Scientist: The target is bacterial large ribosomal subunit protein bL21: MATYAIVKTGGKQYKVAVGDLVKVEKIEGAPGTAVDLSPVLVVNGAELTADADKLAKVSVSAEVVEQTKGPKIRIHKFKNKTGYHKRQGHRQPLTVLKVTGIK

The starting antibody Fv, numbered sequentially along each chain, is: VH: EVQLVQSGAEVKKPGASVKVSCKASGYTFTGDDHHWVRQAPGQGLEWIGGIHLSLGATKYRQKFQGRVTMTADTSTSTVYMELSSLRSEDTAVYYCARPRKISLSPFGKSEDPVWGQGTLVTVSS VL: DVQVTQSPSSLSASVGDRVTITCRSSQSLSYGSDTNFLSWYLHKPGKAPQLLIYEASNRASGVPDRFSGSGSGTDFTLTISSLQPEDFATYYCMQELTFIRTFGQGTKVEIK

Backbone model:
């Protein structure tokens, strides 16, 4: 059972583990930029961390791989979303992240 | 303090190789990209290539394909650039750099790029 | 390949002058509605390049407010509102739309 986190960015939540490629709502950063993500839950085996004071000490690290518009990549994410949608135009701007650490 | 410290100046003959080191301190050396840029005398800045540590991948500008190799040693927090088949036009100051970091966490802070001090490589007969 | 071209290649100016440098990209550097992957660097001989502006208009830490960046898409401008003695240097734009970066040829700002 691997460690994973639920992170919130761009009004959406994503399930991430070290080594994942995750497509998220646009984050400003050129390819190669390191990004610290904001966890709302960390799961380590049977242990859950959801307390805000403890989560403040958790670092979820990722790196911008590319900035793209909807290329098809397999992504692990949690589906309790509040409003990802495409209003007008061809593709939603997305950021591909490589998750590098959860500590 | 966040730093990139490069190896010292090198003098090489045409046809030789040079390996420049770039040691990181003051930040976690996992998953970060590192890029290499050079400037020859009288010329502008030139991007050479980069290593994507988290993906285990490198990308090089086409003109350097086949002559440059970028590697990393995470146990020593050091990245390397090796340039082979040196020519006089490879005389330049070589810089390593780590790109900007962004924090979306309320407890983190964003960081500007970090540049090494530069390494002069002179290629002469 | 994304190409970027600066204008002018050099200029002469005095302390206190307003200096404008332009950068044109061979393709749009825009991403989304408001992000443009264009940076500006200052470079002096014997020193590492110094980031001035990232994403077209954001000043890096510690960069004086006399430096400003503007533009979008393919056309970008660096402005120095009142040139100081330490600003005589060569300035570069750099595209970061792709992992493979491209620098402009540089603009040398010299004492008149």
């Amino acid at each position: 059972m691997a460690t994973y986190a639920i992170v919130k960015t761009g009004g959406k939540q994503y399930k991430v583990a070290v080594g994942d490629l995750v497509k998220v709502e646009k984050i400003e950063g050129a390819p190669g930029t390191a990004v610290d993500l904001s966890p709302v839950l960390v799961v380590n085996g049977a242990e859950l961390t959801a307390d805000a004071d403890k989560l403040a000490k958790v670092s979820v690290s990722a790196e911008v791989v590319e900035q793209t518009k909807g290329p098809k990549i397999r992504i692990h994410k949690f589906k309790n979303k509040t409003g990802y949608h495409k209003r007008q135009g061809h593709r939603q701007p997305l950021t591909v992240l490589k998750v590098t650490g959860i500590k | 303090e966040v730093q990139l410290v490069q190896s010292g100046a090198e003098v090489k003959k045409p046809g030789a190789s040079v390996k420049v080191s770039c040691k990181a301190s003051g930040y976690t050396f996992t998953g970060d990209d590192h890029h290499w840029v050079r400037q020859a005398p009288g010329q502008g800045l030139e991007w050479i290539g980069g290593i994507h540590l988290s993906l285990g991948a490198t990308k090089y500008r086409q003109k350097f394909q086949g002559r440059v190799t970028m590697t990393a040693d995470t146990s020593t927090s050091t990245v390397y650039m090796e340039l082979s088949s040196l020519r006089s036009e490879d005389t330049a100051v070589y810089y390593c750099a780590r790109p900007r970091k962004i924090s979306l966490s309320p407890f983190g802070k964003s960081e500007d790029p970090v540049w090494g001090q530069g390494t002069l490589v002179t290629v002469s007969s | 390949d994304v190409q970027v071209t600066q204008s002018p290649s050099s200029l002469s100016a005095s302390v206190g002058d307003r200096v404008t440098i332009t950068c044109r990209s061979s393709q749009s550097l825009s991403y989304g509605s408001d992000t443009n992957f264009l940076s500006w660097y200052l470079h002096k001989p014997g020193k590492a390049p110094q980031l001035l502006i990232y994403e077209a208009s954001n000043r890096a830490s510690g960069v004086p407010d006399r430096f400003s960046g503007s533009g979008s898409g393919t056309d970008f401008t660096l402005t120095i509102s009142s040139l100081q003695p330490e600003d005589f240097a060569t300035y570069y734009c750099m595209q970061e739309l792709t992992f493979i970066r491209t620098f402009g040829q540089g603009t040398k700002v010299e004492i008149k």

Colleague: Every structure and outcome here is a computer prediction, with no lab measurement behind it.

Scientist: How do heavy Ser54Asn and Leu55Ala alter recognition of the target?

Colleague: Predicted recognition is essentially unchanged, so the start remains the incumbent, our best so far. Heavy position 54 trades hydrogen bonds with target Glu63 and Lys98 for one to the target's Thr100 backbone, while the alanine only grazes Lys98. Gains and losses may cancel.

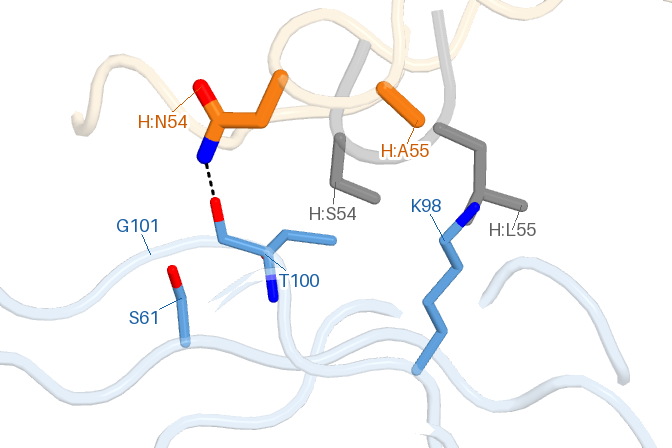
Heavy Ser54Asn and Leu55Ala near target Lys98 and Thr100, with the old binder overlaid on the new pose, old side chains gray, new ones orange and target residues blue. In every panel, a dashed line is a polar contact in that particular model; the text goes by what most predictions agree on, which may be fewer bonds.

Scientist: True or false: heavy Leu104Trp with light Tyr31Lys strengthens binding.

Colleague: False; predicted binding gets far weaker. Heavy Leu104 lies against target Ile27 and Val35, and light Tyr31 against a patch including target Lys26 and Pro93. The mutant cannot be placed reliably, so crowding by tryptophan and repulsion between lysines are only guesses.

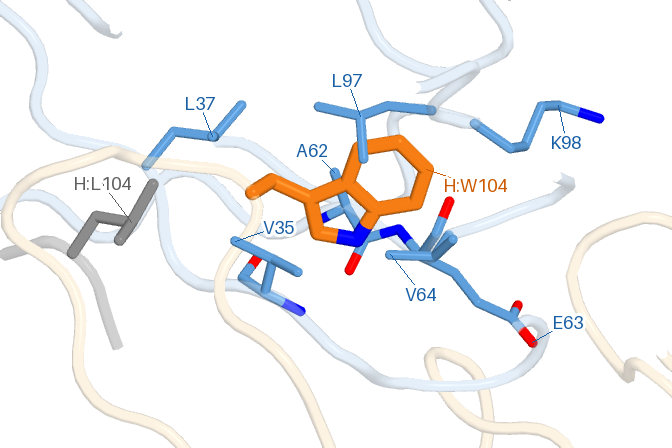
Heavy Leu104Trp, overlaid on the earlier pose, near target Val35, Leu37 and Val64.

Scientist: Would heavy Asp33Ala bind better or worse than the incumbent?

Colleague: Far better, by prediction, and it becomes the incumbent. Both residues touch target Gly32, but alanine removes a negative charge beside target Glu63, probably relieving repulsion.

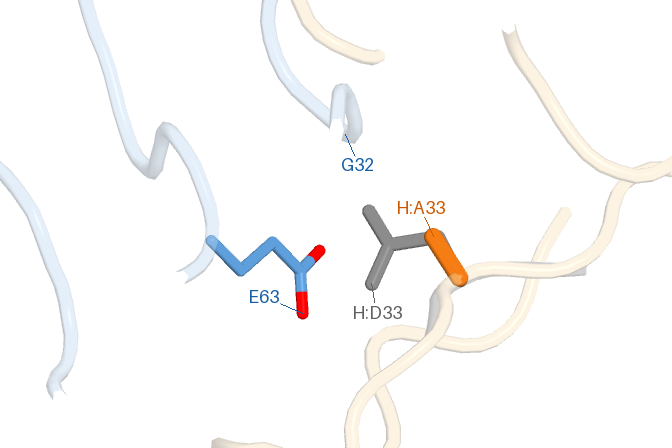
Heavy Asp33Ala beside target Gly32 and Glu63.

Scientist: Is the interaction likely to be reinforced by light Tyr31Ala?

Colleague: No, it is predicted to stay as is, and tyrosine remains. Alanine keeps contact with target Gln67 but gives up the ring's other packing and its hydrogen bonds to the target backbone. Light Ser33 now meets target Pro93, perhaps compensating.

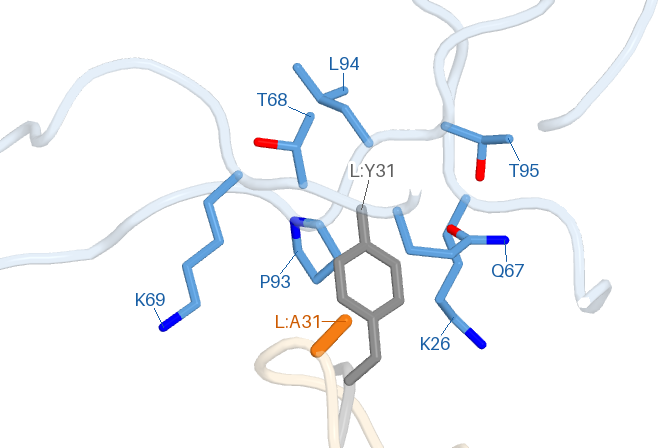
Light Tyr31Ala near target Lys26, Gln67 and Pro93.

Scientist: How does heavy Leu55Met alter recognition?

Colleague: Modelled recognition is about the same, so leucine stays. Both hydrophobic side chains rest against target Val65 and Lys98, apparently doing the same job.

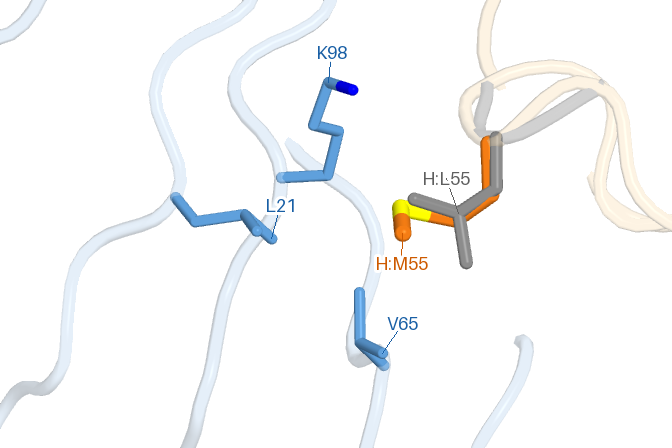
Heavy Leu55Met near target Leu21, Val65 and Lys98.

Scientist: True or false: light Thr98Tyr strengthens binding.

Colleague: False; computed binding is essentially unchanged, and the incumbent stands. Either residue only brushes target Pro31, so the larger ring seems to find little extra surface.

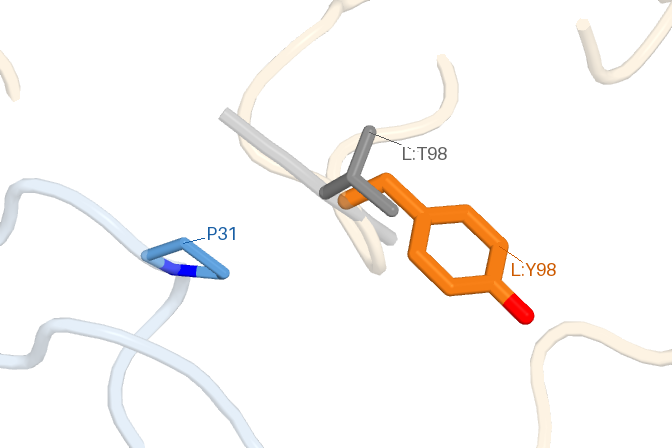
Light Thr98Tyr beside target Pro31.

Scientist: Would the mutant with heavy Ala33Leu and light Thr35Glu bind better or worse?

Colleague: Worse in the prediction, so neither is kept. The glutamate forms a salt bridge with target Lys26, replacing threonine's hydrogen bond, but sits near negatively charged target Glu28. The leucine still touches target Gly32 and adds a backbone hydrogen bond to target Glu63, while heavy Ser54 loses its bond there. Either mutation could be responsible.

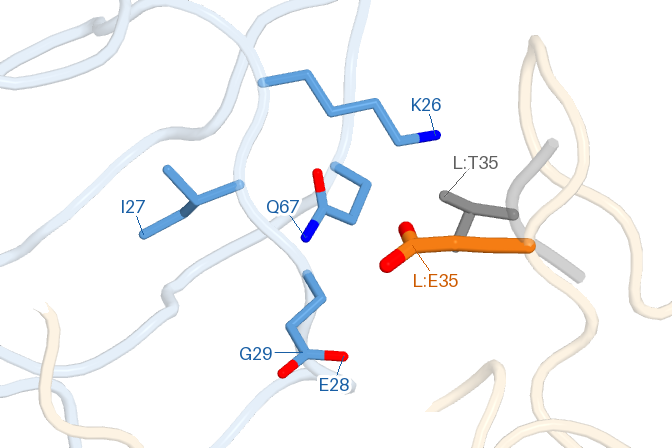
Light Thr35Glu near target Lys26 and Glu28.

Scientist: Is the interaction likely to be reinforced by heavy Pro99Gly with light Tyr31Phe?

Colleague: Yes, it is predicted to be reinforced, and both join the incumbent. Glycine gives up proline's contact with target Gly32, but backbone hydrogen bonds appear from heavy Ala33 to that residue and from heavy Arg100 to target Ala34. A more flexible CDR-H3 may settle better along the target's strand. Phenylalanine keeps tyrosine's packing without its hydrogen bonds. This mutant alone cannot divide the credit.

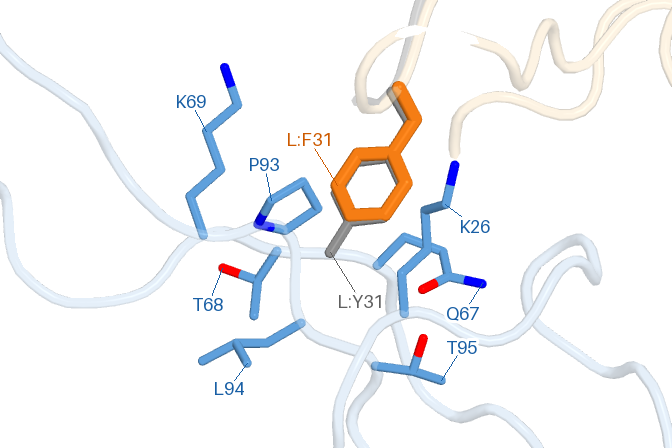
Light Tyr31Phe near target Lys26, Gln67, Thr68 and Pro93.

Scientist: How do heavy Ser54Tyr and light Leu97Tyr alter recognition?

Colleague: Predicted recognition worsens, and both are dropped. Heavy Tyr54 loses serine's hydrogen bond to target Glu63 and reaches target Val18, Gly19 and Thr100, while heavy Leu55 leaves target Val65. Light position 97 only skims target Pro31 either way. Bulk at heavy 54 is the likelier cause, though it is not isolated.

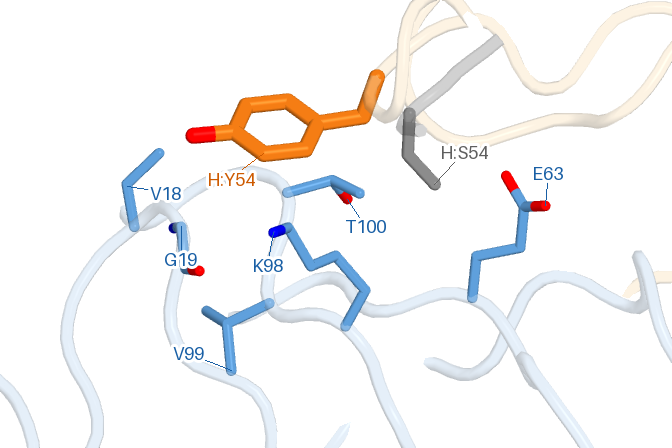
Heavy Ser54Tyr among target Val18, Glu63, Lys98 and Thr100.

Scientist: True or false: heavy Asp32Tyr strengthens binding.

Colleague: True, predicted binding improves, and this mutant becomes the incumbent. Aspartate hardly reaches target Gly32, Ala34 and Glu63, whereas tyrosine rests on Ala34. The added packing may help, as may removing another acid near Glu63.

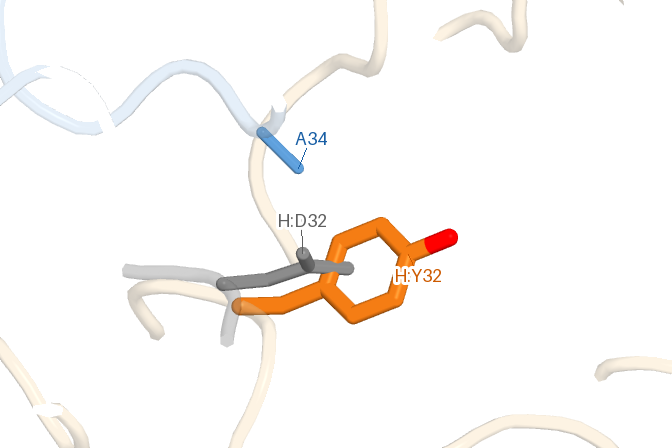
Heavy Asp32Tyr beside target Ala34.

Scientist: Would light Arg101Thr bind better or worse than the incumbent?

Colleague: Neither; expected binding is about the same, and arginine stays. Its hydrogen bond to the backbone of target Pro31 seems dispensable, since threonine makes no lasting contact in its place.

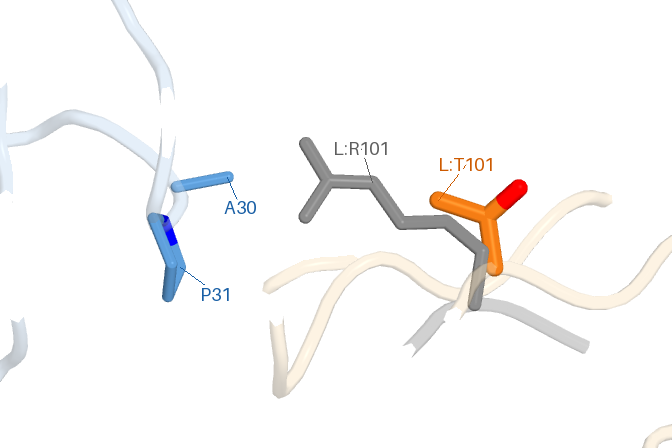
Light Arg101Thr near target Ala30 and Pro31.

Scientist: Is the interaction likely to be reinforced by the reversal, light Phe31Tyr?

Colleague: No, the modelled interaction is left as is, so phenylalanine remains. Both rings cover the same patch, and tyrosine's hydrogen bond to the backbone of target Leu94 brings no evident benefit. That suggests heavy Pro99Gly drove the earlier paired gain.

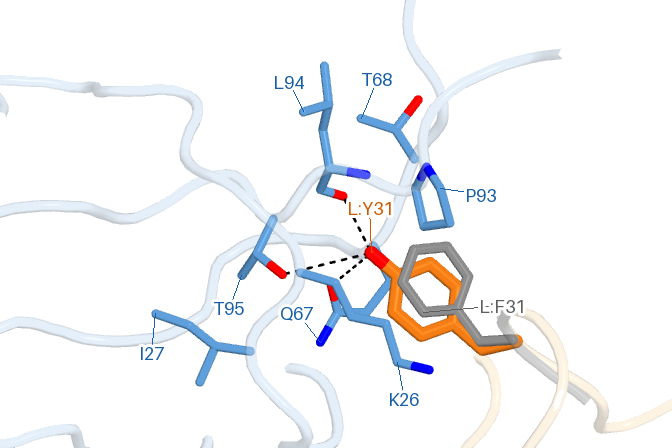
Light Phe31Tyr near target Gln67, Pro93 and Leu94.

Scientist: How do heavy His52Asn and Lys101Tyr alter recognition?

Colleague: Predicted recognition worsens sharply, and the incumbent stands. In the incumbent, heavy His52 hydrogen-bonds to target Glu63, and heavy Lys101 forms a salt bridge with target Asp36. Changing the partners of both acids could be costly, but the mutant has no dependable pose to show what happens.

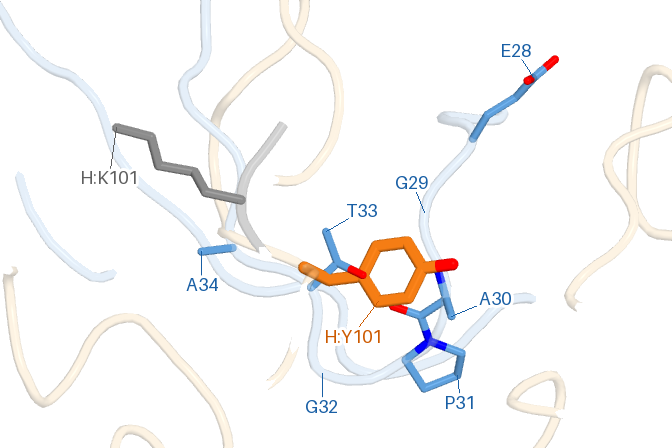
Heavy Lys101Tyr, overlaid on the earlier pose, near target Gly32, Thr33 and Ala34.

Scientist: True or false: heavy Leu104Tyr strengthens binding.

Colleague: False; predicted binding hardly moves, so leucine stays. Tyrosine preserves the packing against target Ile27 and Val35 and the backbone pairing with target Asp36. It also reaches target Leu37 and the Glu28 backbone, but the shared contacts apparently suffice.

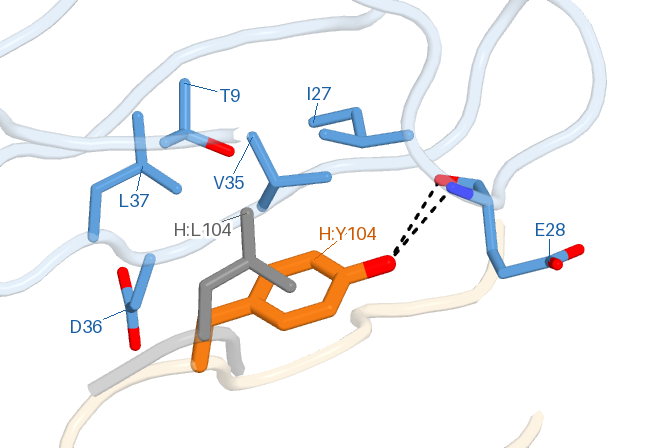
Heavy Leu104Tyr among target Ile27, Glu28, Val35 and Leu37.

Scientist: Would heavy Phe107Asn with light Thr35Ser bind better or worse?

Colleague: About the same, as computed, and neither is kept. Asparagine replaces ring packing against target Ala56 with a hydrogen bond to its backbone. Serine keeps threonine's bond to target Lys26 but loses contact with target Glu28. Together, these exchanges seem tolerated.

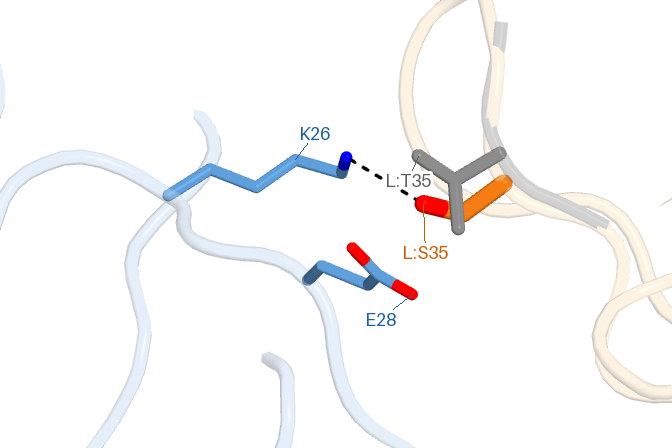
Light Thr35Ser beside target Lys26 and Glu28.

Scientist: Is the interaction likely to be reinforced by heavy Tyr32Leu and Ser103Glu?

Colleague: No, it is predicted to be badly undermined, so both are dropped. Leucine still touches target Ala34. Glutamate, like serine, lies against target Asp36, but now puts two negative charges together. Repulsion is plausible, although losing the aromatic ring may also matter.

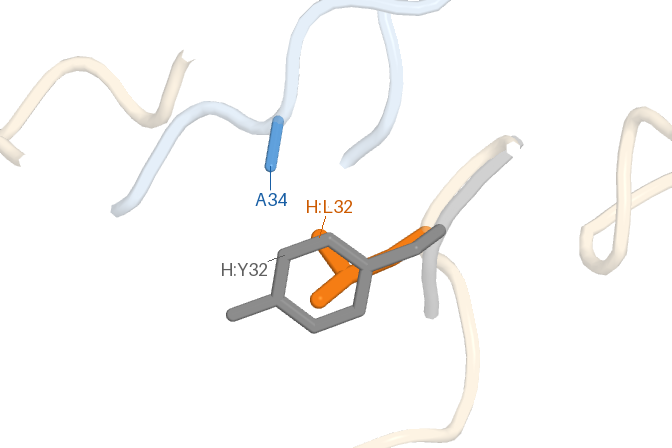
Heavy Tyr32Leu beside target Ala34.

Scientist: How does light Phe99Val alter recognition?

Colleague: Predicted recognition is about the same, and phenylalanine stays. Its ring covers target Pro31 and Gly32, while valine scarcely reaches Pro31, so that packing appears to contribute little.

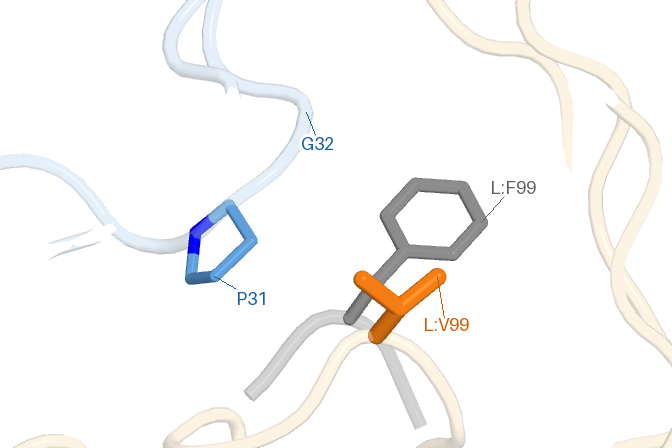
Light Phe99Val near target Pro31 and Gly32.

Scientist: Which design ranks best overall?

Colleague: The one carrying heavy Asp32Tyr, Asp33Ala and Pro99Gly with light Tyr31Phe. It has a confidently modelled interface and is predicted to bind far better than the start: VH: EVQLVQSGAEVKKPGASVKVSCKASGYTFTGYAHHWVRQAPGQGLEWIGGIHLSLGATKYRQKFQGRVTMTADTSTSTVYMELSSLRSEDTAVYYCARGRKISLSPFGKSEDPVWGQGTLVTVSS VL: DVQVTQSPSSLSASVGDRVTITCRSSQSLSFGSDTNFLSWYLHKPGKAPQLLIYEASNRASGVPDRFSGSGSGTDFTLTISSLQPEDFATYYCMQELTFIRTFGQGTKVEIK

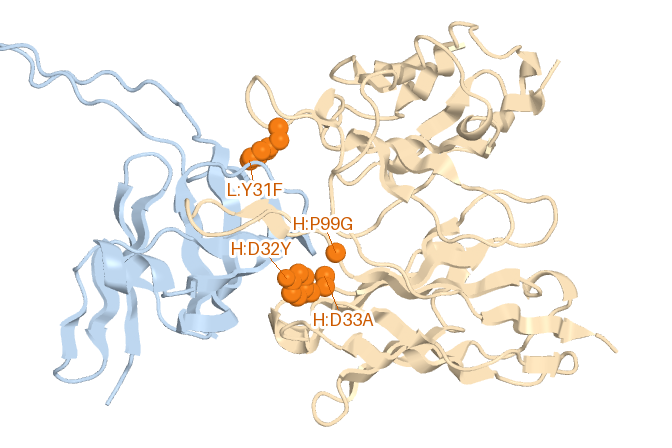
The whole final complex, with the target pale blue, the binder pale orange and side chains that differ from the start as orange spheres.

Scientist: What does this target want from a binder?

Colleague: The predictions favor a CDR-H3 running along the target's strand, with heavy Arg100, Ile102 and Leu104 pairing backbones with target Ala34 and Asp36, probably helped by glycine at heavy 99. Leucine or tyrosine at heavy 104 covers target Ile27 and Val35. In CDR-H1, they favor tyrosine at heavy 32 and, most clearly, alanine at heavy 33 over aspartates.

The best design meets target Glu63 with hydrogen bonds from heavy His52 and Ser54, and target Asp36 with positively charged heavy Lys101. The light chain adds an aromatic ring at 31 and a small hydroxyl side chain at 35, though smaller residues are tolerated at light 31, 99 and 101.

Above all, the predictions favor keeping acids away from target Glu63. With less certainty, because the mutations come in pairs, they also disfavor acids near target Asp36 and Glu28, a bulky ring at heavy 54, replacing heavy His52 and Lys101 together, and combining heavy Trp104 with light Lys31.